User: The target is an HNH endonuclease from Paenibacillus.

Target sequence: MDPSEDRCECCGRSGVETTIHHLTPKEYGGVKLPTALLCIPCHRHIHHLFTNKQLIDLELTTISALQLNPAMQSFIRWIRKTPPGTIPKSRKSRNVRRRR

Starting minibinder: SFDDDFEEFVRTMPAENKQWLEALVRKKEAEGNAEAAARLAEIIREQAARMRRYPSDMRRDMANMPPPPDD

Reply: All structures and outcomes here are computed, so each verdict describes a predicted interface that no experiment has tested.

User: What does E46→L do in the binder's second helix?

Reply: It ranks lower than the starting design, which remains the running best. The glutamate hydrogen-bonds to the target's Q54, whereas leucine has no polar group to offer and only grazes that residue. The missing bond is the likely cost.

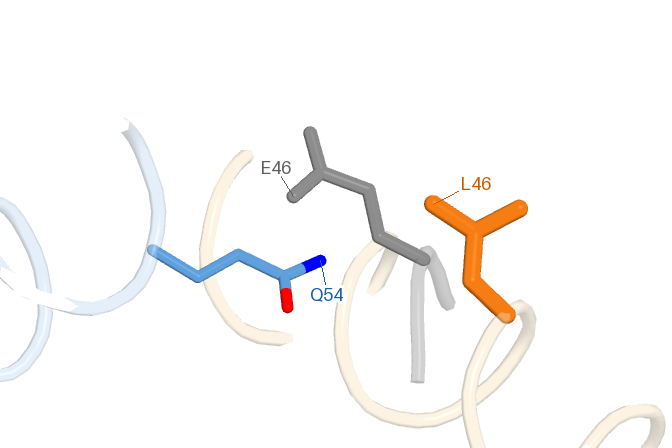
E46→L beside the target's Q54, with the old side chain gray, the new one orange and target residues blue. Only one of the repeated predictions is pictured each time, with dashes for its possible hydrogen bonds; the text follows the consensus of the predictions, so the two can differ.

User: And M62→F, near the end of that helix?

Reply: The ranking is essentially unchanged, so methionine stays. It rests against the target's W78, and the phenyl ring extends that contact to P41 and F75. Elsewhere, binder D61 loses its salt bridge to target R44, amid other shifts, so gains and losses may cancel.

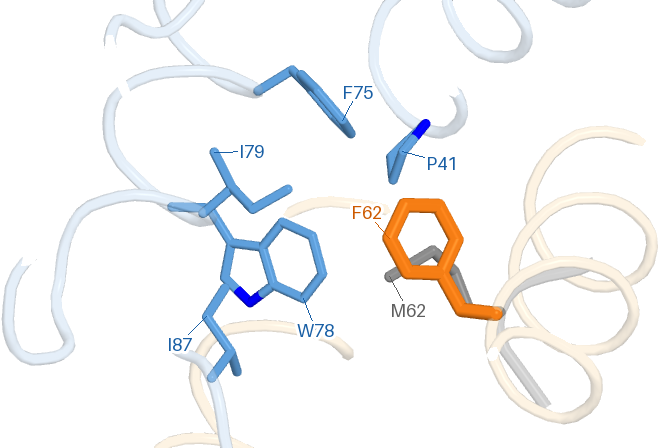
M62→F with the target's P41, F75, W78, I79 and I87.

User: How does Y54→T fare, also in the second helix?

Reply: This mutation is predicted to destabilize the complex. The tyrosine lies against the target's H45 and H48 and hydrogen-bonds to H45, while threonine keeps no lasting contact. It has a hydroxyl too, but apparently lacks the reach and flat surface that suit these histidines.

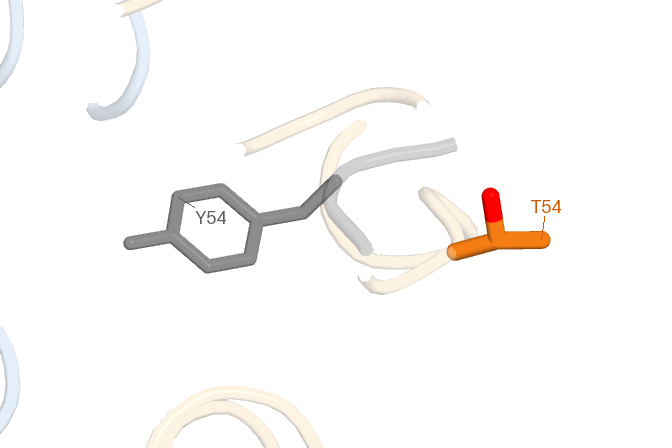
Y54→T, with the old binder laid onto the new pose and no target residue near enough to draw.

User: What about Q47→K in the same helix?

Reply: It ranks far lower, and the binder can no longer be placed reliably. Glutamine hydrogen-bonds to the target's Q54 and to the backbone of L49. Its amide can both donate and accept, while lysine only donates and brings a charge, which may make it a poor fit here.

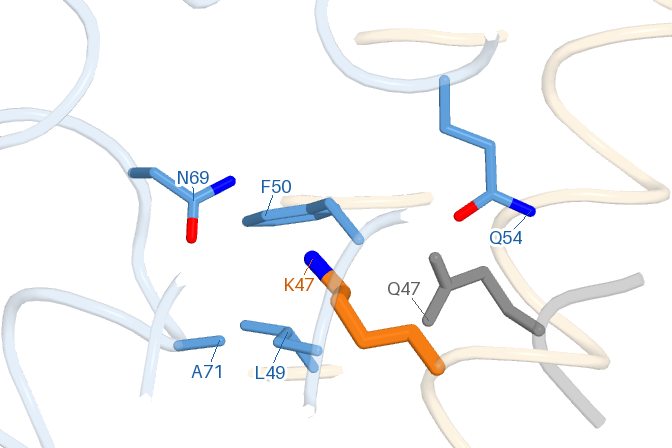
Q47→K laid onto the earlier design's pose, with the target's L49, F50, Q54, N69 and A71.

User: Next is D61→Y, late in the second helix.

Reply: The variant ranks about level with the running best and is set aside. Aspartate forms a salt bridge with the target's R44 and a hydrogen bond with H48. Tyrosine instead leans on R44 and hydrogen-bonds to the backbone of I40 and R44, seemingly an even trade.

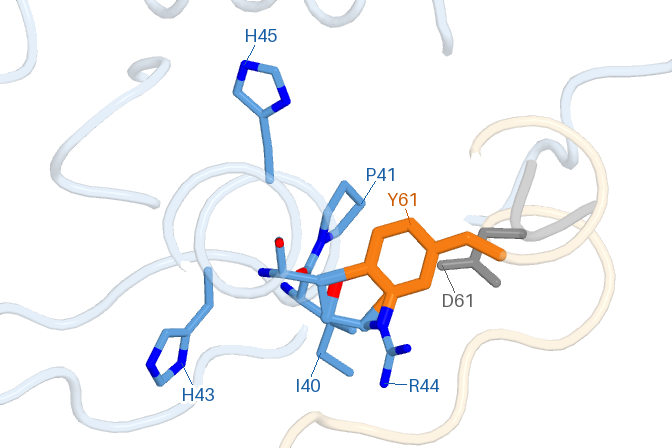
D61→Y, with the old binder laid onto the new pose, near the target's I40, P41, H43, R44 and H45.

User: What happens with M65→P, in the binder's tail loop?

Reply: It ranks higher and becomes the running best. Methionine touches the target's I40 and P41, while proline meets P88 instead. Binder F2, M62 and P69 also pick up target T82, I87 and H43, respectively, though D61 lies less closely against H48. Proline restricts the backbone, so it may settle the tail in a useful position.

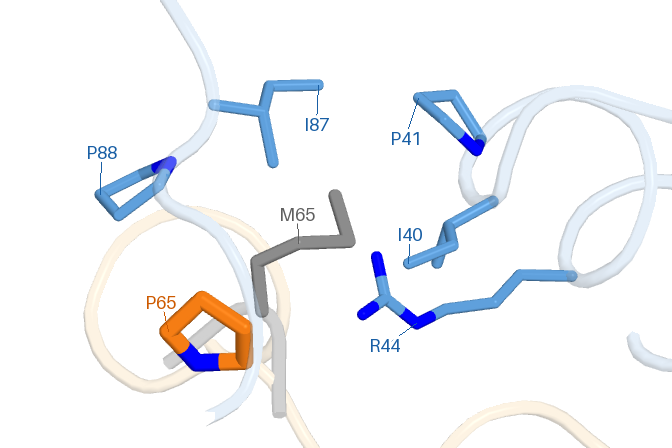
M65→P with the target's I40, P41, R44, I87 and P88.

User: And P66→S, right next to it?

Reply: The prediction is a large destabilization, with no dependable binding pose. P66 sits against the target's R44 and hydrogen-bonds to it through the backbone. Serine has the same backbone carbonyl, so the trouble plausibly comes from losing the ring's rigidity and nonpolar surface.

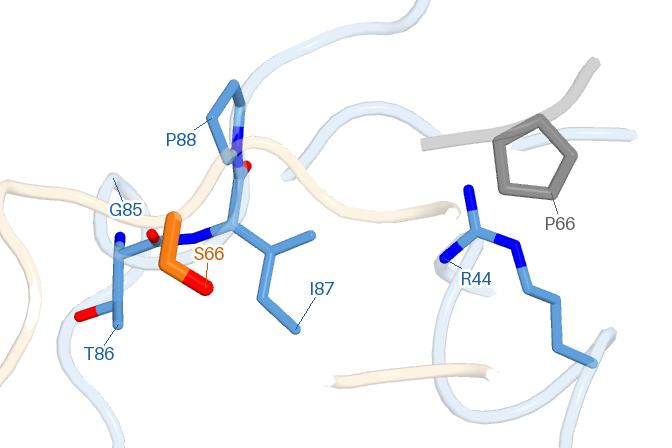
P66→S laid onto the earlier design's pose, with the target's R44, G85, T86, I87 and P88.

User: Back in the second helix, how does E46→D do?

Reply: It falls far below the running best, and the binder's placement becomes uncertain. Aspartate keeps the charge but is one carbon shorter, so it may not reach the target's Q54, and it favors helices less. That is tentative, since leucine also loses the bond at a smaller cost.

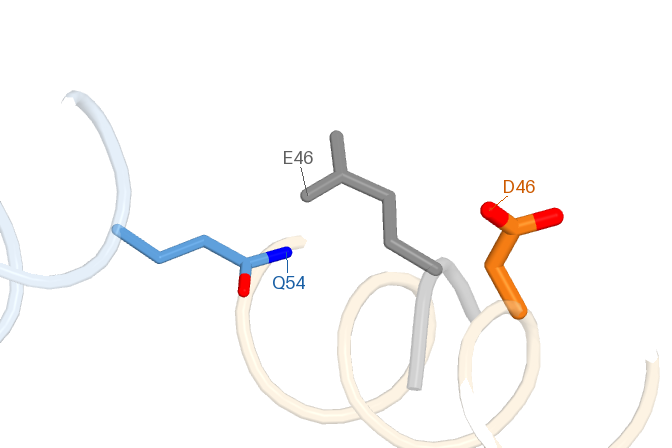
E46→D laid onto the earlier design's pose, with the target's Q54.

User: What about R39→K, earlier in that helix?

Reply: Lysine ranks lower. Both side chains touch the target's D57 and form a salt bridge with it, and lysine even avoids arginine's close approach to the like-charged target K53. These contacts do not explain the drop.

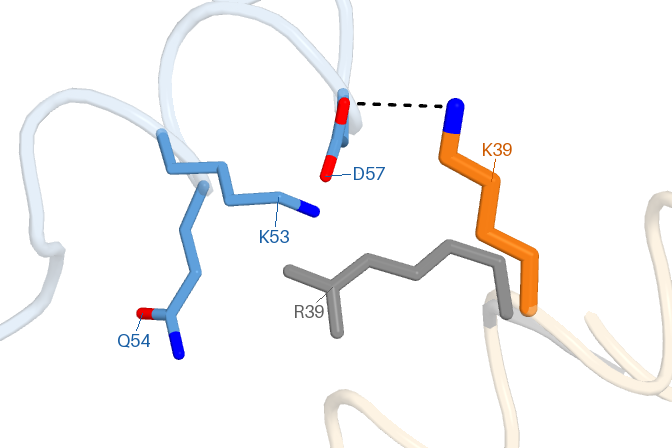
R39→K with the target's K53, Q54 and D57.

User: How does L21→F turn out, in the first helix?

Reply: It is predicted to destabilize the complex considerably. Phenylalanine touches the target's L58 just as leucine does, while farther away binder D5 loses its salt bridge to target K81. The ring may be too bulky for this spot, although the local contact does not show it.

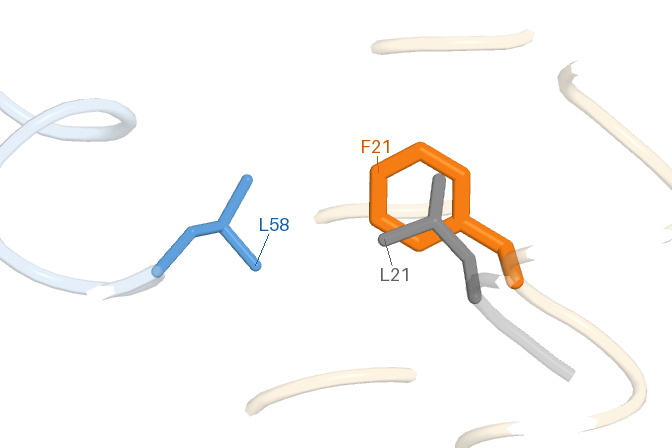
L21→F beside the target's L58.

User: Returning to the tail, what does P65→W do?

Reply: Tryptophan is predicted to stabilize the complex, and this variant takes over as the running best. Where proline meets the target's P88, the indole spreads across I40, P41, R44 and I87. Binder D57 and D61 also settle against target H48, while M62 lets go of I87. The broad ring probably helps by covering nonpolar surface and the flat face of the arginine, a different route from proline's.

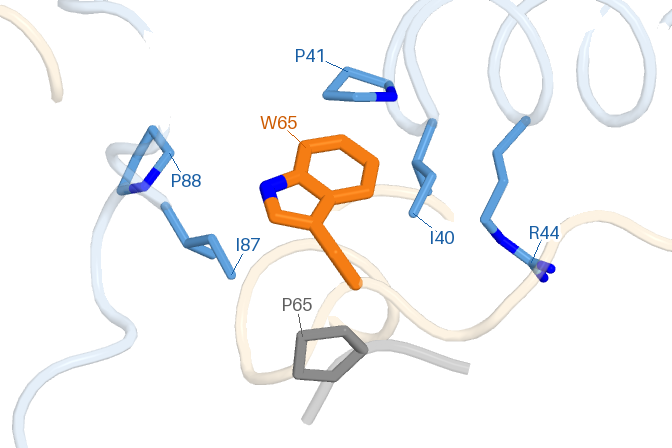
P65→W with the target's I40, P41, R44, I87 and P88.

User: And E46→R in the second helix?

Reply: That ranks below the running best. Arginine is long and can donate hydrogen bonds, yet it only brushes the target's Q54, even as binder M13 and E16 gain contact with target S74. Together with leucine and aspartate, this suggests the site prefers an acceptor with glutamate's reach.

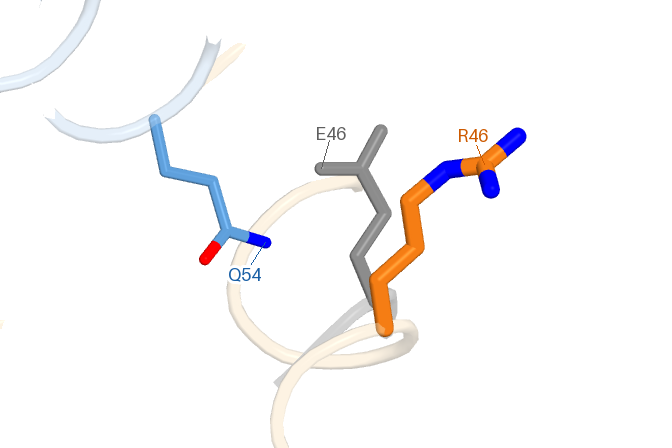
E46→R beside the target's Q54.

User: What comes of L21→Y in the first helix?

Reply: A steep fall in the ranking. Tyrosine keeps leucine's contact with the target's L58, and the binder even adds contacts elsewhere, including a hydrogen bond from E16 to target S74. As with phenylalanine, a poorly fitting ring is plausible, but the contacts leave the result unexplained.

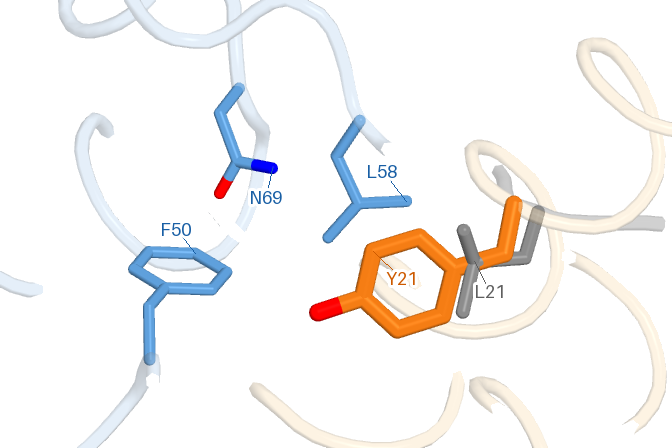
L21→Y with the target's F50, L58 and N69.

User: How about D5→L, near the start of that helix?

Reply: The predicted stability hardly moves, so aspartate stays. Leucine gives up the salt bridge to the target's K81 but still lies against it, and binder M13 and E16 gain contact with target S74. The charge pair seems dispensable, perhaps because lysine's carbon chain also suits a nonpolar neighbor.

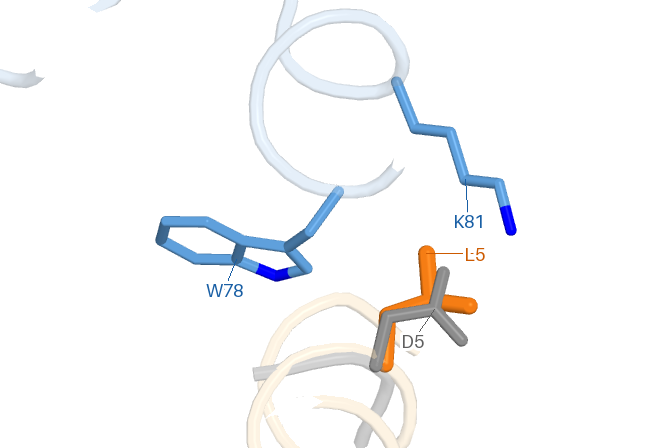
D5→L with the target's W78 and K81.

User: And L24→Q, further along the same helix?

Reply: It makes no real difference to the ranking and is not kept. Leucine only skims the target's L58, and glutamine has no persistent partner on the target. The position appears peripheral enough to tolerate a polar side chain.

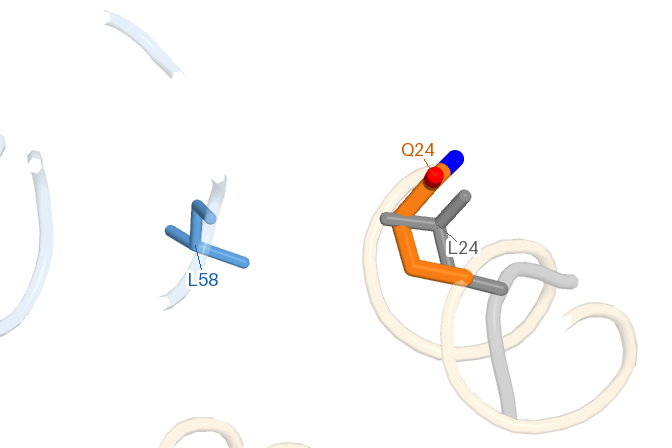
L24→Q near the target's L58.

User: What does D70→E do, near the tip of the tail?

Reply: The complex is predicted to be less stable. Aspartate forms a salt bridge with the target's K26, whereas glutamate makes only glancing contact with K26 and H47. Binder M58 also loses touch with target H45. The extra carbon probably moves the charge out of position.

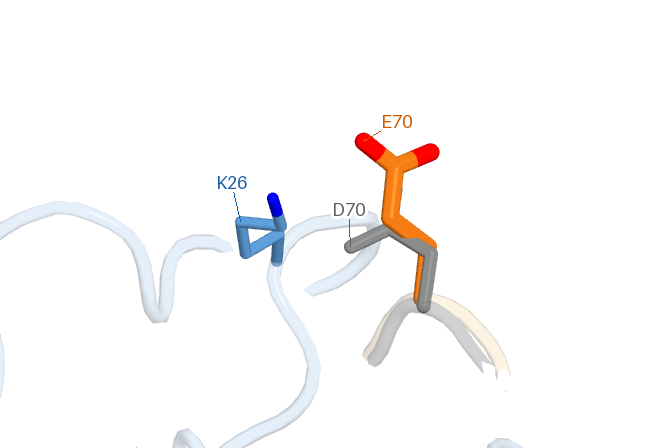
D70→E beside the target's K26.

User: How does L21→F fare now that the binder carries W65?

Reply: Again it ranks far lower. The contact with the target's L58 persists, and binder E16 gains a hydrogen bond to target S74. This time the D5 salt bridge is not lost, which points to the ring itself as the more likely problem.

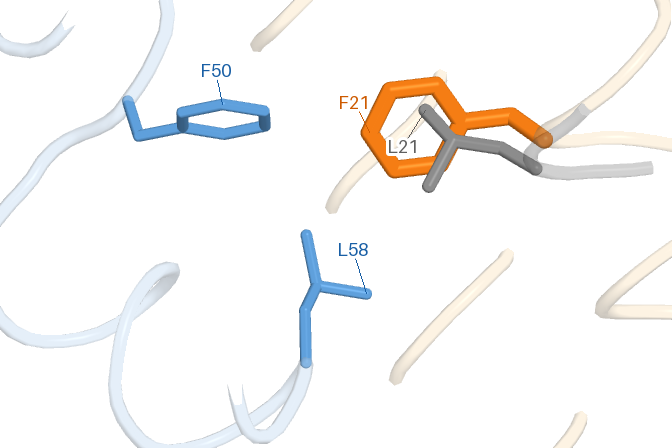
L21→F with the target's F50 and L58.

User: What about L40→Y in the second helix?

Reply: The two rank about equally, and leucine is retained. It sits at the fringe of the target's L58, while tyrosine makes fuller contact and hydrogen-bonds to the backbone of target D57. There seems to be room for a ring, but the added contacts bring no predicted benefit.

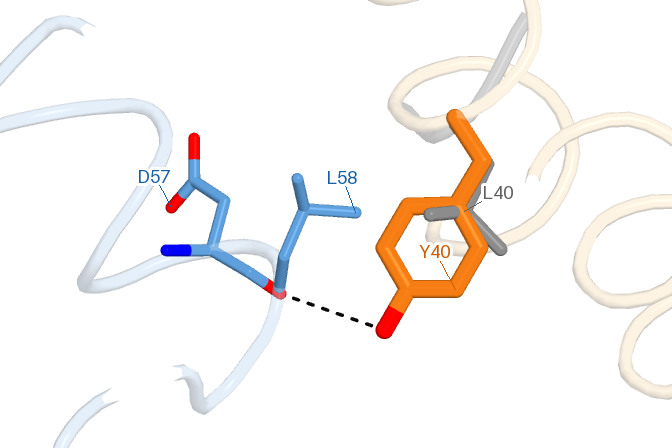
L40→Y with the target's D57 and L58.

User: And F9→V in the first helix?

Reply: Valine ranks lower. Phenylalanine lies against the target's S74 and F75, whereas valine touches W78 instead. Other contacts rearrange, with binder R50 and D71 losing hydrogen bonds to the target backbone at H48 and K26. The smaller side chain probably underfills this aromatic patch, and it also suits a helix less well.

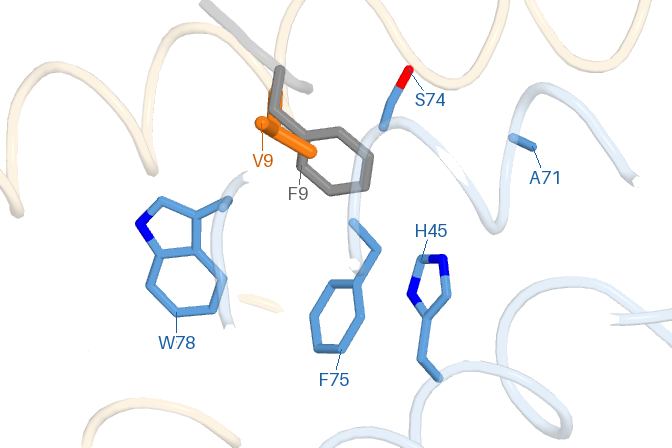
F9→V with the target's H45, A71, S74, F75 and W78.

User: Which design is best overall?

Reply: The one with W65, reached through proline, so its only net mutation is M65→W. It ranks far higher than the start, and its interface is predicted with confidence.

Final sequence: SFDDDFEEFVRTMPAENKQWLEALVRKKEAEGNAEAAARLAEIIREQAARMRRYPSDMRRDMANWPPPPDD

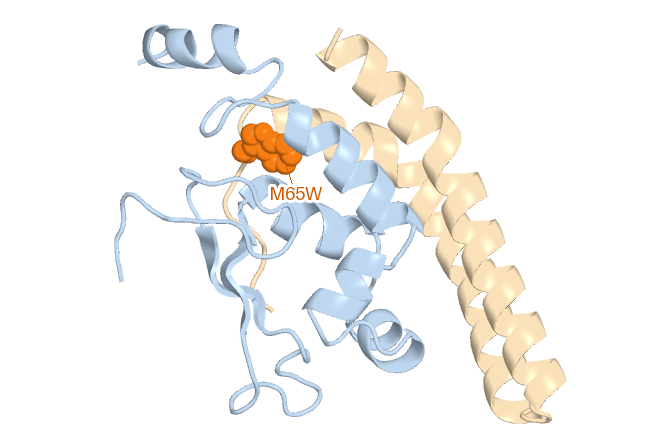
The whole final complex, with the target pale blue, the binder pale orange and the side chain that differs from the start as orange spheres.

User: So what does this target want from a binder?

Reply: In the first helix, the predictions favor a large aromatic at binder position 9, against the target's S74 and F75, and leucine at 21, against L58. Binder F2, F6, M13 and W20 add nonpolar contact, though their importance is untested.

In the second helix, they favor precisely placed polar groups: E46 and Q47 for the target's Q54 and L49 backbone, and Y54 for its H45 and H48. Arginine is preferred to lysine at binder position 39, for unclear reasons.

In the tail, they favor tryptophan at 65, covering the target's I40, P41, R44 and I87, followed by proline at 66 against R44 and aspartate at 70 to pair with K26. Binder positions 5, 24, 40, 61 and 62 each tolerate the substitution tried, without gain.

The predictions argue against aromatic rings at binder position 21, small side chains at 9 or 54, lysine at 47 and serine at 66. They also disfavor swapping aspartate and glutamate at 46 or 70, where keeping the charge does not make up for changing the length.